Client: The target is a DUF6678 family protein from Vibrio, possibly just one domain of it: MLSVMNKTKWNELRLKMSELEVHSPKWRTKDIESGHISEWDGDWYYHLELGGFRCIEWVELKTKGSIHHELIRVELQKINLPGNEIKNGFRVYGYIADGQFVDYV

The starting binder is a nanobody: QVQLAESGGGLVQPGGSLRLSCSASGGTFIKYLMGWYRQAPGKQRELVASITSGLSPTTNYADSVKGRFTISRDNVEKRVYLEMNNLKPEDTAVYYCNAEHRGEDYWGQGTQVTVSS

Predicted structure:
């Protein structure tokens, strides 16, 4: 697995999503070591950095409705994060497999 | 449950301007993400412009209308506007006001905009 994020980018994501307040999307993470996928969480500011960023294989963001989806897309594009669009959301990668190609959001 | 009513549509020449208005009643207006969609005959409904809630709202526009259309909202009067300038025949469509909250959508009946010489 190749790391494609750093602490600065993780913090940019965390803080930007927190700043959206009532419009912040719920998120969940996949742990790179255990493969465990977390519950959906609404707290970007305190909970995302709990335990650090190094174990995050990816984070998924859930969007609800077309306007919300577009808002989140535009904000993610400003940060220039490794990830892709998924149904009703986005996935941002902390790590990718060797030879895996991933676009930026 | 919010109810929406659009007005301001009509027939205009290319290069002209129109201002669409959407009045909202019911519900708590300030919590809604507001948008203008349009649907031309034979095409899918598309999001044209959107504006978030709150004191410092964020606006977004479809590429086809950037620089020509402006969305705004008045939280006191519970209204959303779409100022349309330099109109083109391609802008001909039924325009719909939309209120979105947590994935639920509320729609007005639509107002026809026709750009023709």
């Amino acid at each position: 697995m190749l790391s494609v994020m750093n602490k600065t980018k993780w913090n940019e994501l965390r803080l930007k999503m927190s700043e959206l307040e009532v419009h912040s999307p719920k998120w969940r993470t996949k742990d790179i070591e255990s493969g465990h996928i977390s519950e959906w969480d609404g707290d970007w500011y305190y909970h995302l950095e709990l335990g650090g960023f190094r174990c995050i294989e990816w984070v998924e963001l859930k969007t609800k409705g077309s306007i919300h989806h577009e808002l989140i897309r535009v904000e993610l594009q400003k940060i220039n994060l490794p990830g892709n669009e998924i149904k009703n959301g986005f996935r941002v990668y902390g790590y990718i497999a060797d030879g895996q190609f991933v676009d930026y959001v | 449950q919010v109810q929406l009513a659009e007005s301001g549509g009509g027939l205009v020449q290319p290069g002209g301007s129109l201002r669409l208005s959407c009045s909202a009643s019911g519900g708590t207006f300030i919590k809604y993400l507001m948008g203008w969609y349009r649907q031309a005959p034979g095409k899918q409904r598309e999001l044209v412009a959107s504006i978030t809630s709150g004191l410092s709202p964020t606006t977004n526009y479809a590429d086809s209308v950037k620089g020509r259309f402006t969305i705004s909202r008045d939280n006191v009067e519970k209204r959303v506007y779409l100022e349309m300038n330099n109109l083109k025949p391609e802008d001909t469509a039924v325009y719909y006001c939309n209120a979105e909250h947590r994935g639920e959508d509320y729609w007005g009946q639509g107002t026809q905009v026709t750009v023709s010489s």

Where do they meet?

Consultant: At a helical stretch of the target containing S66, I67, H68, E70, L71, V74, E75 and K78, and at its loop residues V22, H23, K64 and G65. Numbering runs sequentially along each chain, without an antibody scheme. All structures here are computed, and every verdict on binding comes from a predicted rating of the interface, not a measurement. Each mutant is compared with the reference, the best design so far.

Client: What about L33→F, N98→K and E100→L in the binder?

Consultant: L33 in CDR1 rests against the target's H23, I67 and H68, and N98 in CDR3 grazes I67. E100, also in CDR3, touches G65 and I67 and hydrogen-bonds to the backbone of S66, I67 and H68. The mutant ranks far worse, with no reliable placement on the target. Leucine's side chain cannot make those hydrogen bonds, a plausible cause, though the three swaps can't be separated.

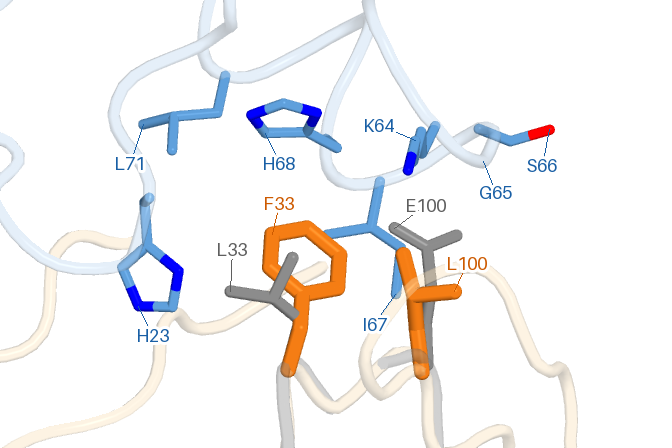
E100→L and L33→F overlaid on the reference pose near target H23, I67 and H68, with old side chains gray, new ones orange and target residues blue. Throughout, dashed lines are the polar contacts of just the one model drawn; the text follows the consensus of the predictions, so the two can differ.

Client: And G35→L, S53→R and T58→A?

Consultant: G35 in CDR1 only brushes I67. In CDR2, S53 hydrogen-bonds to the target's H23 and T58 leans on L71. This set scores far below the reference, and its binding position is uncertain. Leucine and arginine may be too large for their places.

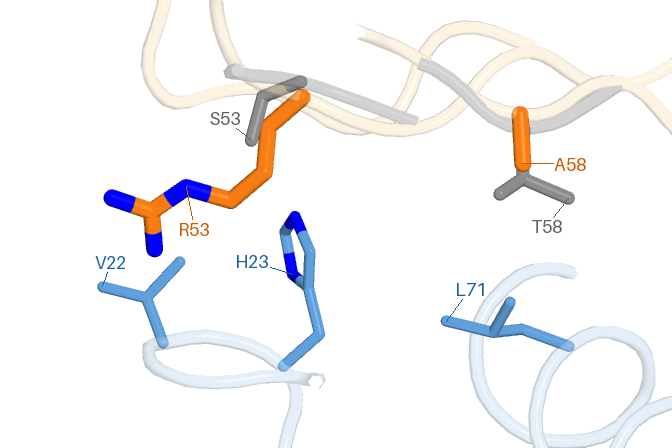
S53→R and T58→A overlaid on the reference pose, with target V22, H23 and L71.

Client: How about T28→I, L33→T and T52→S?

Consultant: T28 in CDR1 has no lasting contact, L33 covers H23, I67 and H68, and T52 in CDR2 meets L71. Together the swaps are predicted to be very harmful, leaving no trustworthy complex. A shorter, more polar residue at 33 might cover I67 poorly.

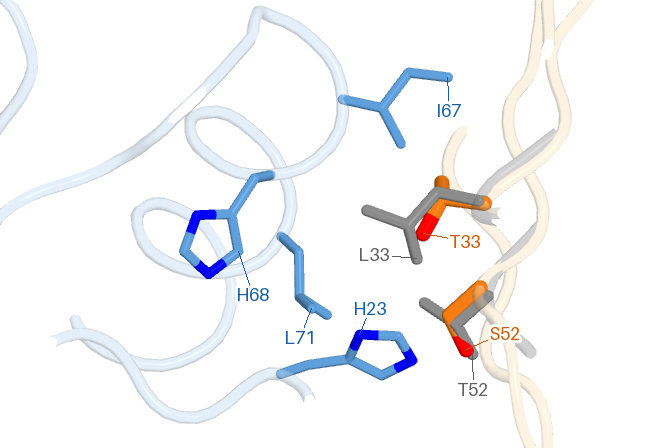
L33→T and T52→S overlaid on the reference pose, with target H23, I67, H68 and L71.

Client: What do G35→S, S53→H and R102→L do?

Consultant: G35 skims I67, S53 bonds to H23, and R102 in CDR3 just reaches the target's K64. They are expected to hurt badly, and the prediction settles on no clear arrangement. Crowding at 35 or 53 is possible, but no contacts are available to show it.

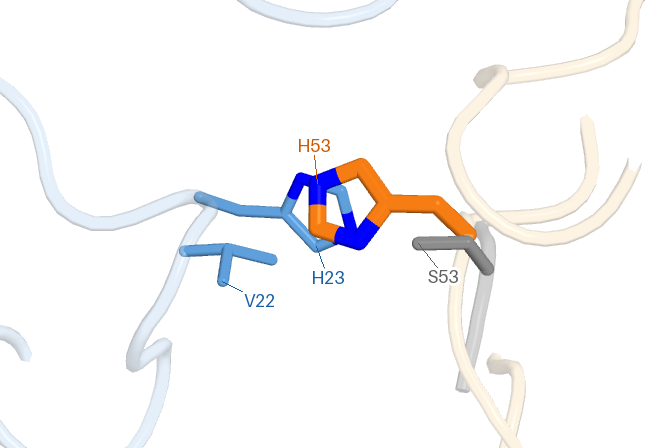
S53→H overlaid on the reference pose, with target V22 and H23.

Client: What about S50→L alone?

Consultant: S50 in CDR2 sits against I67. The mutant ranks worse. L50 touches I67, E70 and L71, and the binder's N98 closes on I67. However, framework residue L47 loses I67, and G103 in CDR3 loses its backbone hydrogen bond to K64. The extra bulk probably displaces the helix, gaining local contact at the expense of the overall fit.

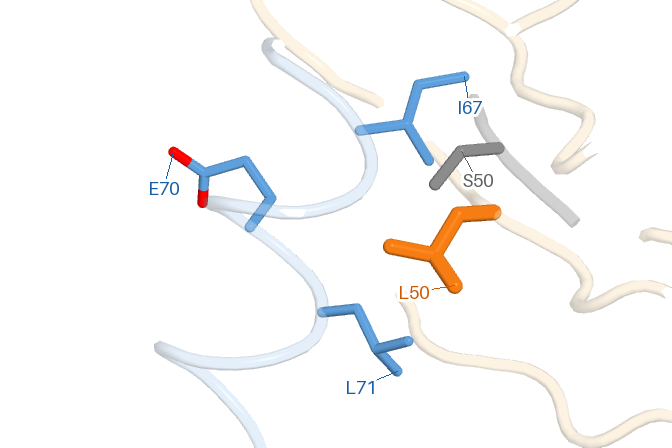
S50→L with target I67, E70 and L71.

Client: And T52→S alone?

Consultant: T52 lies against L71. This one scores above the reference and replaces it. Serine still touches L71, while the binder's T58 gains contact with V74 and a hydrogen bond to E75. Removing a methyl group may let CDR2 settle closer along the helix.

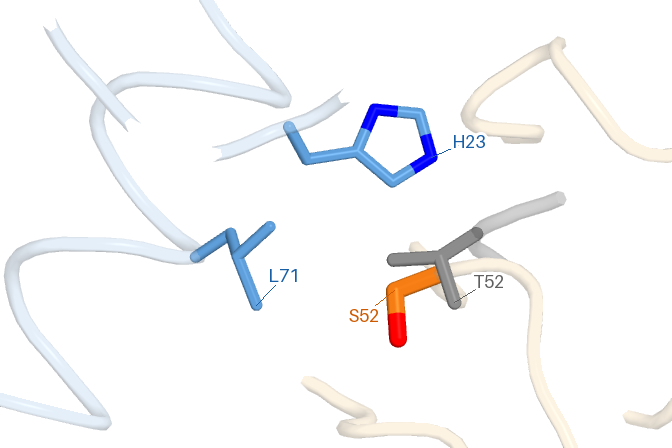
T52→S with target H23 and L71.

Client: How do G35→L, T58→I and G103→N fare?

Consultant: G35 is at the edge of I67, T58 touches L71 and V74 and bonds to E75, and G103 bonds to K64 backbone to backbone. The mutant ranks far worse and cannot be placed with confidence. Isoleucine lacks the hydroxyl for E75, and either glycine may have little room for a side chain.

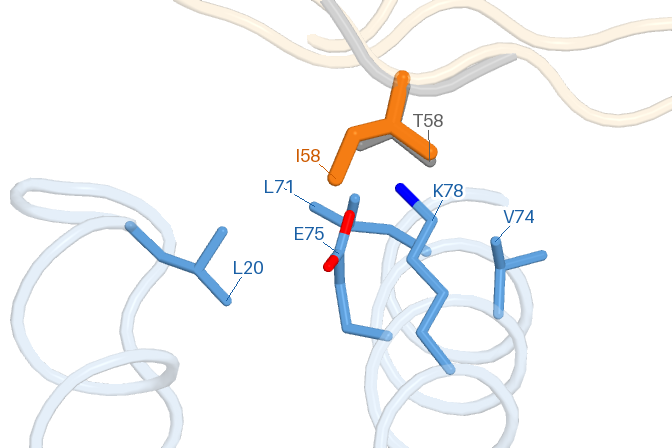
T58→I overlaid on the reference pose, with target L71, V74 and E75.

Client: What about I30→Y, S52→L and T59→V?

Consultant: I30 in CDR1 brushes H23, S52 contacts L71, and T59 in CDR2 grazes V74. The combination is expected to hurt greatly, and no dependable complex emerges. Leucine at 52 would fit a crowding explanation, since serine is preferred even to threonine there, but the other swaps could contribute.

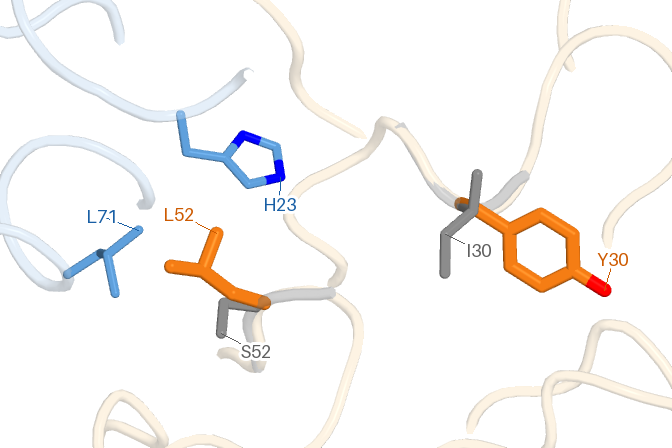
I30→Y and S52→L overlaid on the reference pose, with target H23 and L71.

Client: And S50→G, T58→A and N98→D?

Consultant: S50 touches I67, T58 engages L71, V74 and E75, and N98 skims I67. These are predicted to be helpful, and all three enter the reference. The new residues make only faint contacts, so the hold at 58 fades, and S52 also loses L71. But the framework joins in: the binder's Y37 meets I67, and its L47 and N60 meet E70. Glycine at 50 may make room for the helix, the reverse of leucine's effect, although no swap can be credited alone.

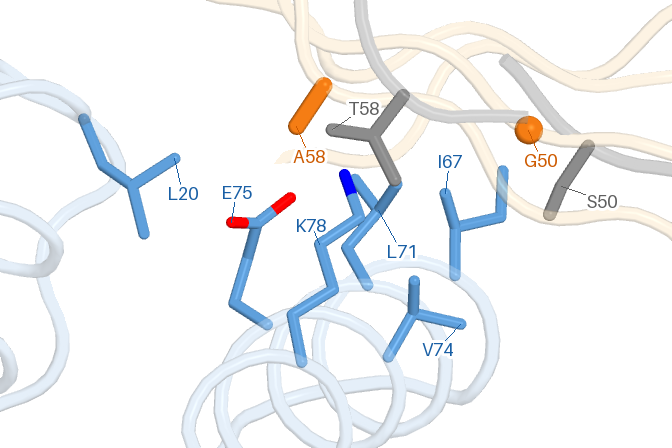
T58→A and S50→G with target I67, L71, V74 and E75.

Client: What happens with A58→T, H101→F and E104→D?

Consultant: A58 is only just in reach of the target's L20, L71 and E75, while H101 and E104 in CDR3 have no persistent contacts. The mutant ranks better and becomes the reference. The restored T58 lies against L71, V74 and E75 and hydrogen-bonds to E75. F101 covers V22 and H23, and D104 still makes no lasting contact. The backbone of the binder's K31 now bonds to H23, while S53 lets go of it. Threonine's mix of methyl and hydroxyl suits this partly greasy, partly charged patch, and phenylalanine adds nonpolar cover for V22. Either could explain the gain.

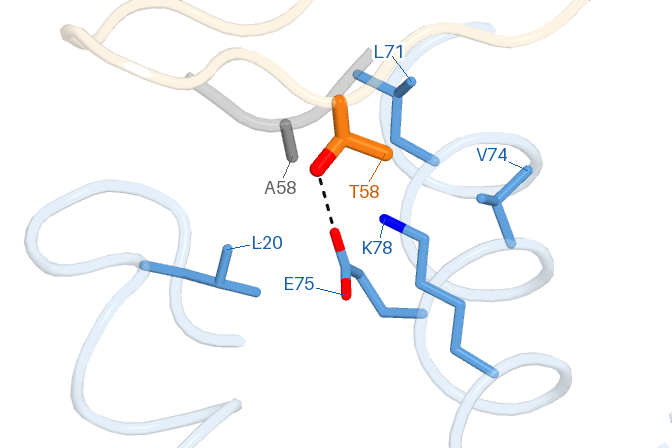
A58→T with target L71, V74 and E75.

Client: What about G35→N, E100→D and G103→A?

Consultant: G35 brushes I67, E100 bonds to the backbone of S66 through H68, and G103 pairs with K64. This scores far below the reference, with no credible docking. E100 appears to cap the start of the helix, where exposed backbone NH groups welcome a carboxylate. Aspartate keeps the charge but may fall short, though the loss of two glycines clouds that reading.

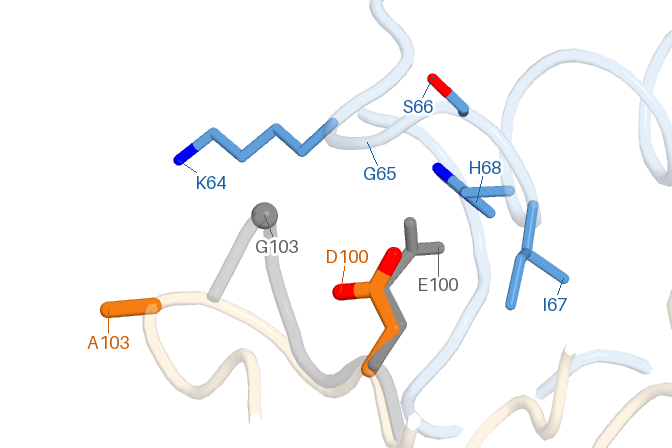
E100→D and G103→A overlaid on the reference pose, with target K64 through H68.

Client: And G103→L alone?

Consultant: G103 makes that backbone hydrogen bond with K64. The swap is predicted to be severely harmful, and the binder's position becomes uncertain. Here one change is enough. Glycine probably allows a close approach or a loop conformation that a side chain prevents, which also fits the mutants carrying asparagine or alanine there.

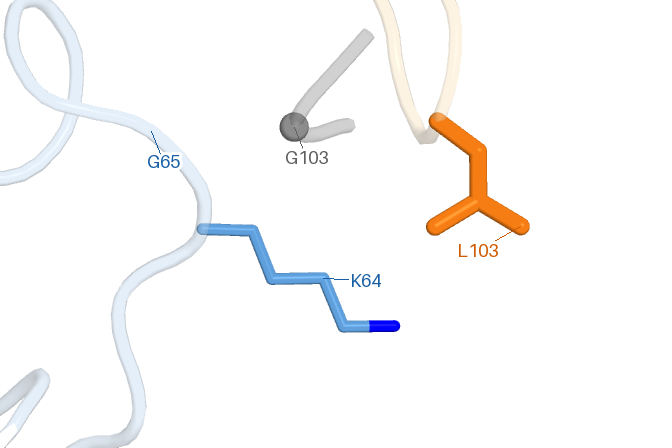
G103→L overlaid on the reference pose, with target K64 and G65.

Client: How does T58→H do?

Consultant: T58 spans L71, V74 and E75, with a hydrogen bond to E75. The mutant ranks far worse. Histidine keeps L71 and the E75 bond but loses V74. The binder's L33 also loses L71, while S52 regains L71 and S53 regains its bond to H23. The ring may shift the helix, but these modest changes don't fully explain so large a drop.

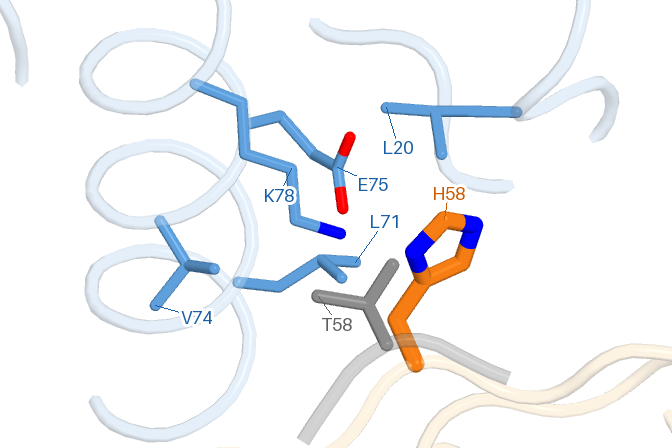
T58→H with target L71, V74 and E75.

Client: What about L33→D?

Consultant: In the reference, L33 nestles among H23, I67, H68 and L71. Aspartate is expected to hurt a great deal, and no convincing complex is predicted. It likely removes hydrophobic cover from I67 and L71 and puts a charge where water has little access.

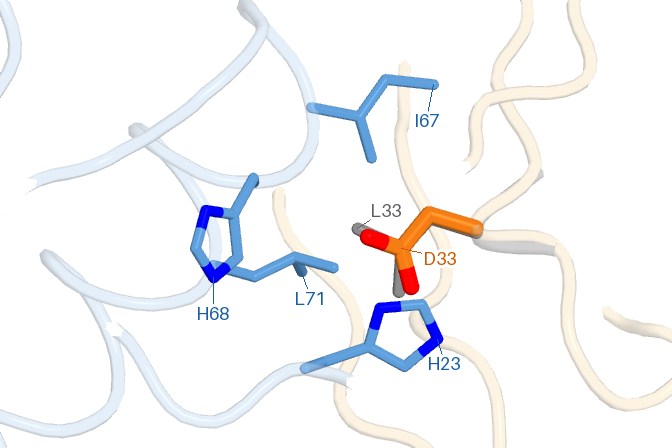
L33→D overlaid on the reference pose, with target H23, I67, H68 and L71.

Client: And G50→S, S52→A and E100→G?

Consultant: G50 skims I67 and L71, S52 skims L71, and E100 bonds to the start of the helix. This mutant scores far below the reference and lacks a reliable position. Serine at 50 is compatible with a complex in earlier designs, so losing the carboxylate at 100 is the likelier cause, though it isn't isolated.

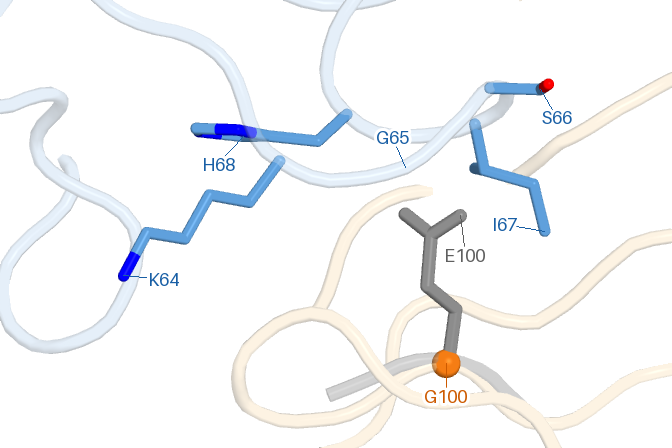
E100→G overlaid on the reference pose, with target K64 through H68.

Client: What about I51→W, T58→K and E100→K?

Consultant: I51 in CDR2 grazes I67 and L71, T58 holds L71, V74 and E75, and E100 accepts hydrogen bonds from the helix backbone. The set is predicted to be very harmful, again without a dependable placement. Lysine at 100 cannot accept those bonds and brings positive charge to the helix's positive end. The added bulk at 51 and 58 may also matter.

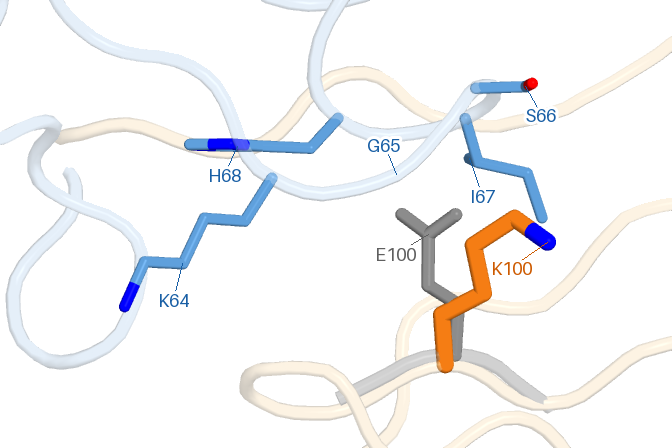
E100→K overlaid on the reference pose, with target K64 through H68.

Client: Which design comes out best overall?

Consultant: The one carrying S50→G, T52→S, N98→D, H101→F and E104→D, with threonine back at 58. It ranks far better than the start, and its interface is predicted with confidence.

Its sequence is: QVQLAESGGGLVQPGGSLRLSCSASGGTFIKYLMGWYRQAPGKQRELVAGISSGLSPTTNYADSVKGRFTISRDNVEKRVYLEMNNLKPEDTAVYYCDAEFRGDDYWGQGTQVTVSS

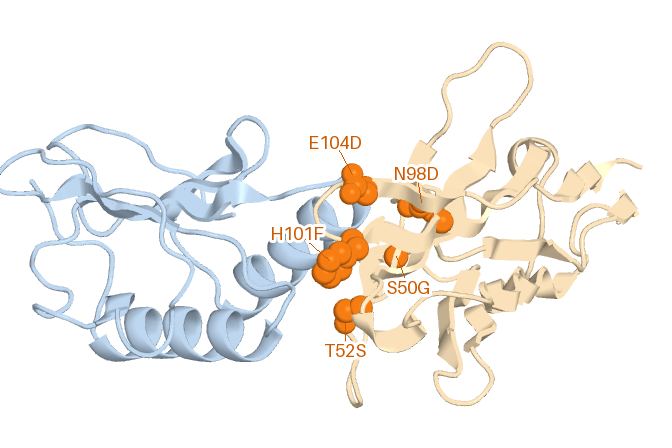
The whole final complex, with the target pale blue, the binder pale orange and side chains that differ from the start as orange spheres.

Client: So what does this target want from a binder?

Consultant: The predictions favor hydrophobic cover for the target's I67 and L71, supplied by the binder's L33, with Y37 and L47 helping at I67. They favor small residues at binder positions 50 and 52, apparently so the helix can lie close enough for L47 and N60 to reach E70. Threonine at 58 suits L71, V74 and E75, and phenylalanine at 101 covers V22 and H23, though its separate contribution is unknown. In CDR3 they also favor glutamate at 100 to cap the helix and glycine at 103 to pair with K64.

The clearest things to avoid are aspartate at 33, leucine at 50 or 103, and histidine at 58. Every mutant replacing E100 or G35 also ranks far worse, always alongside other swaps, so keeping both is the cautious reading of the predictions.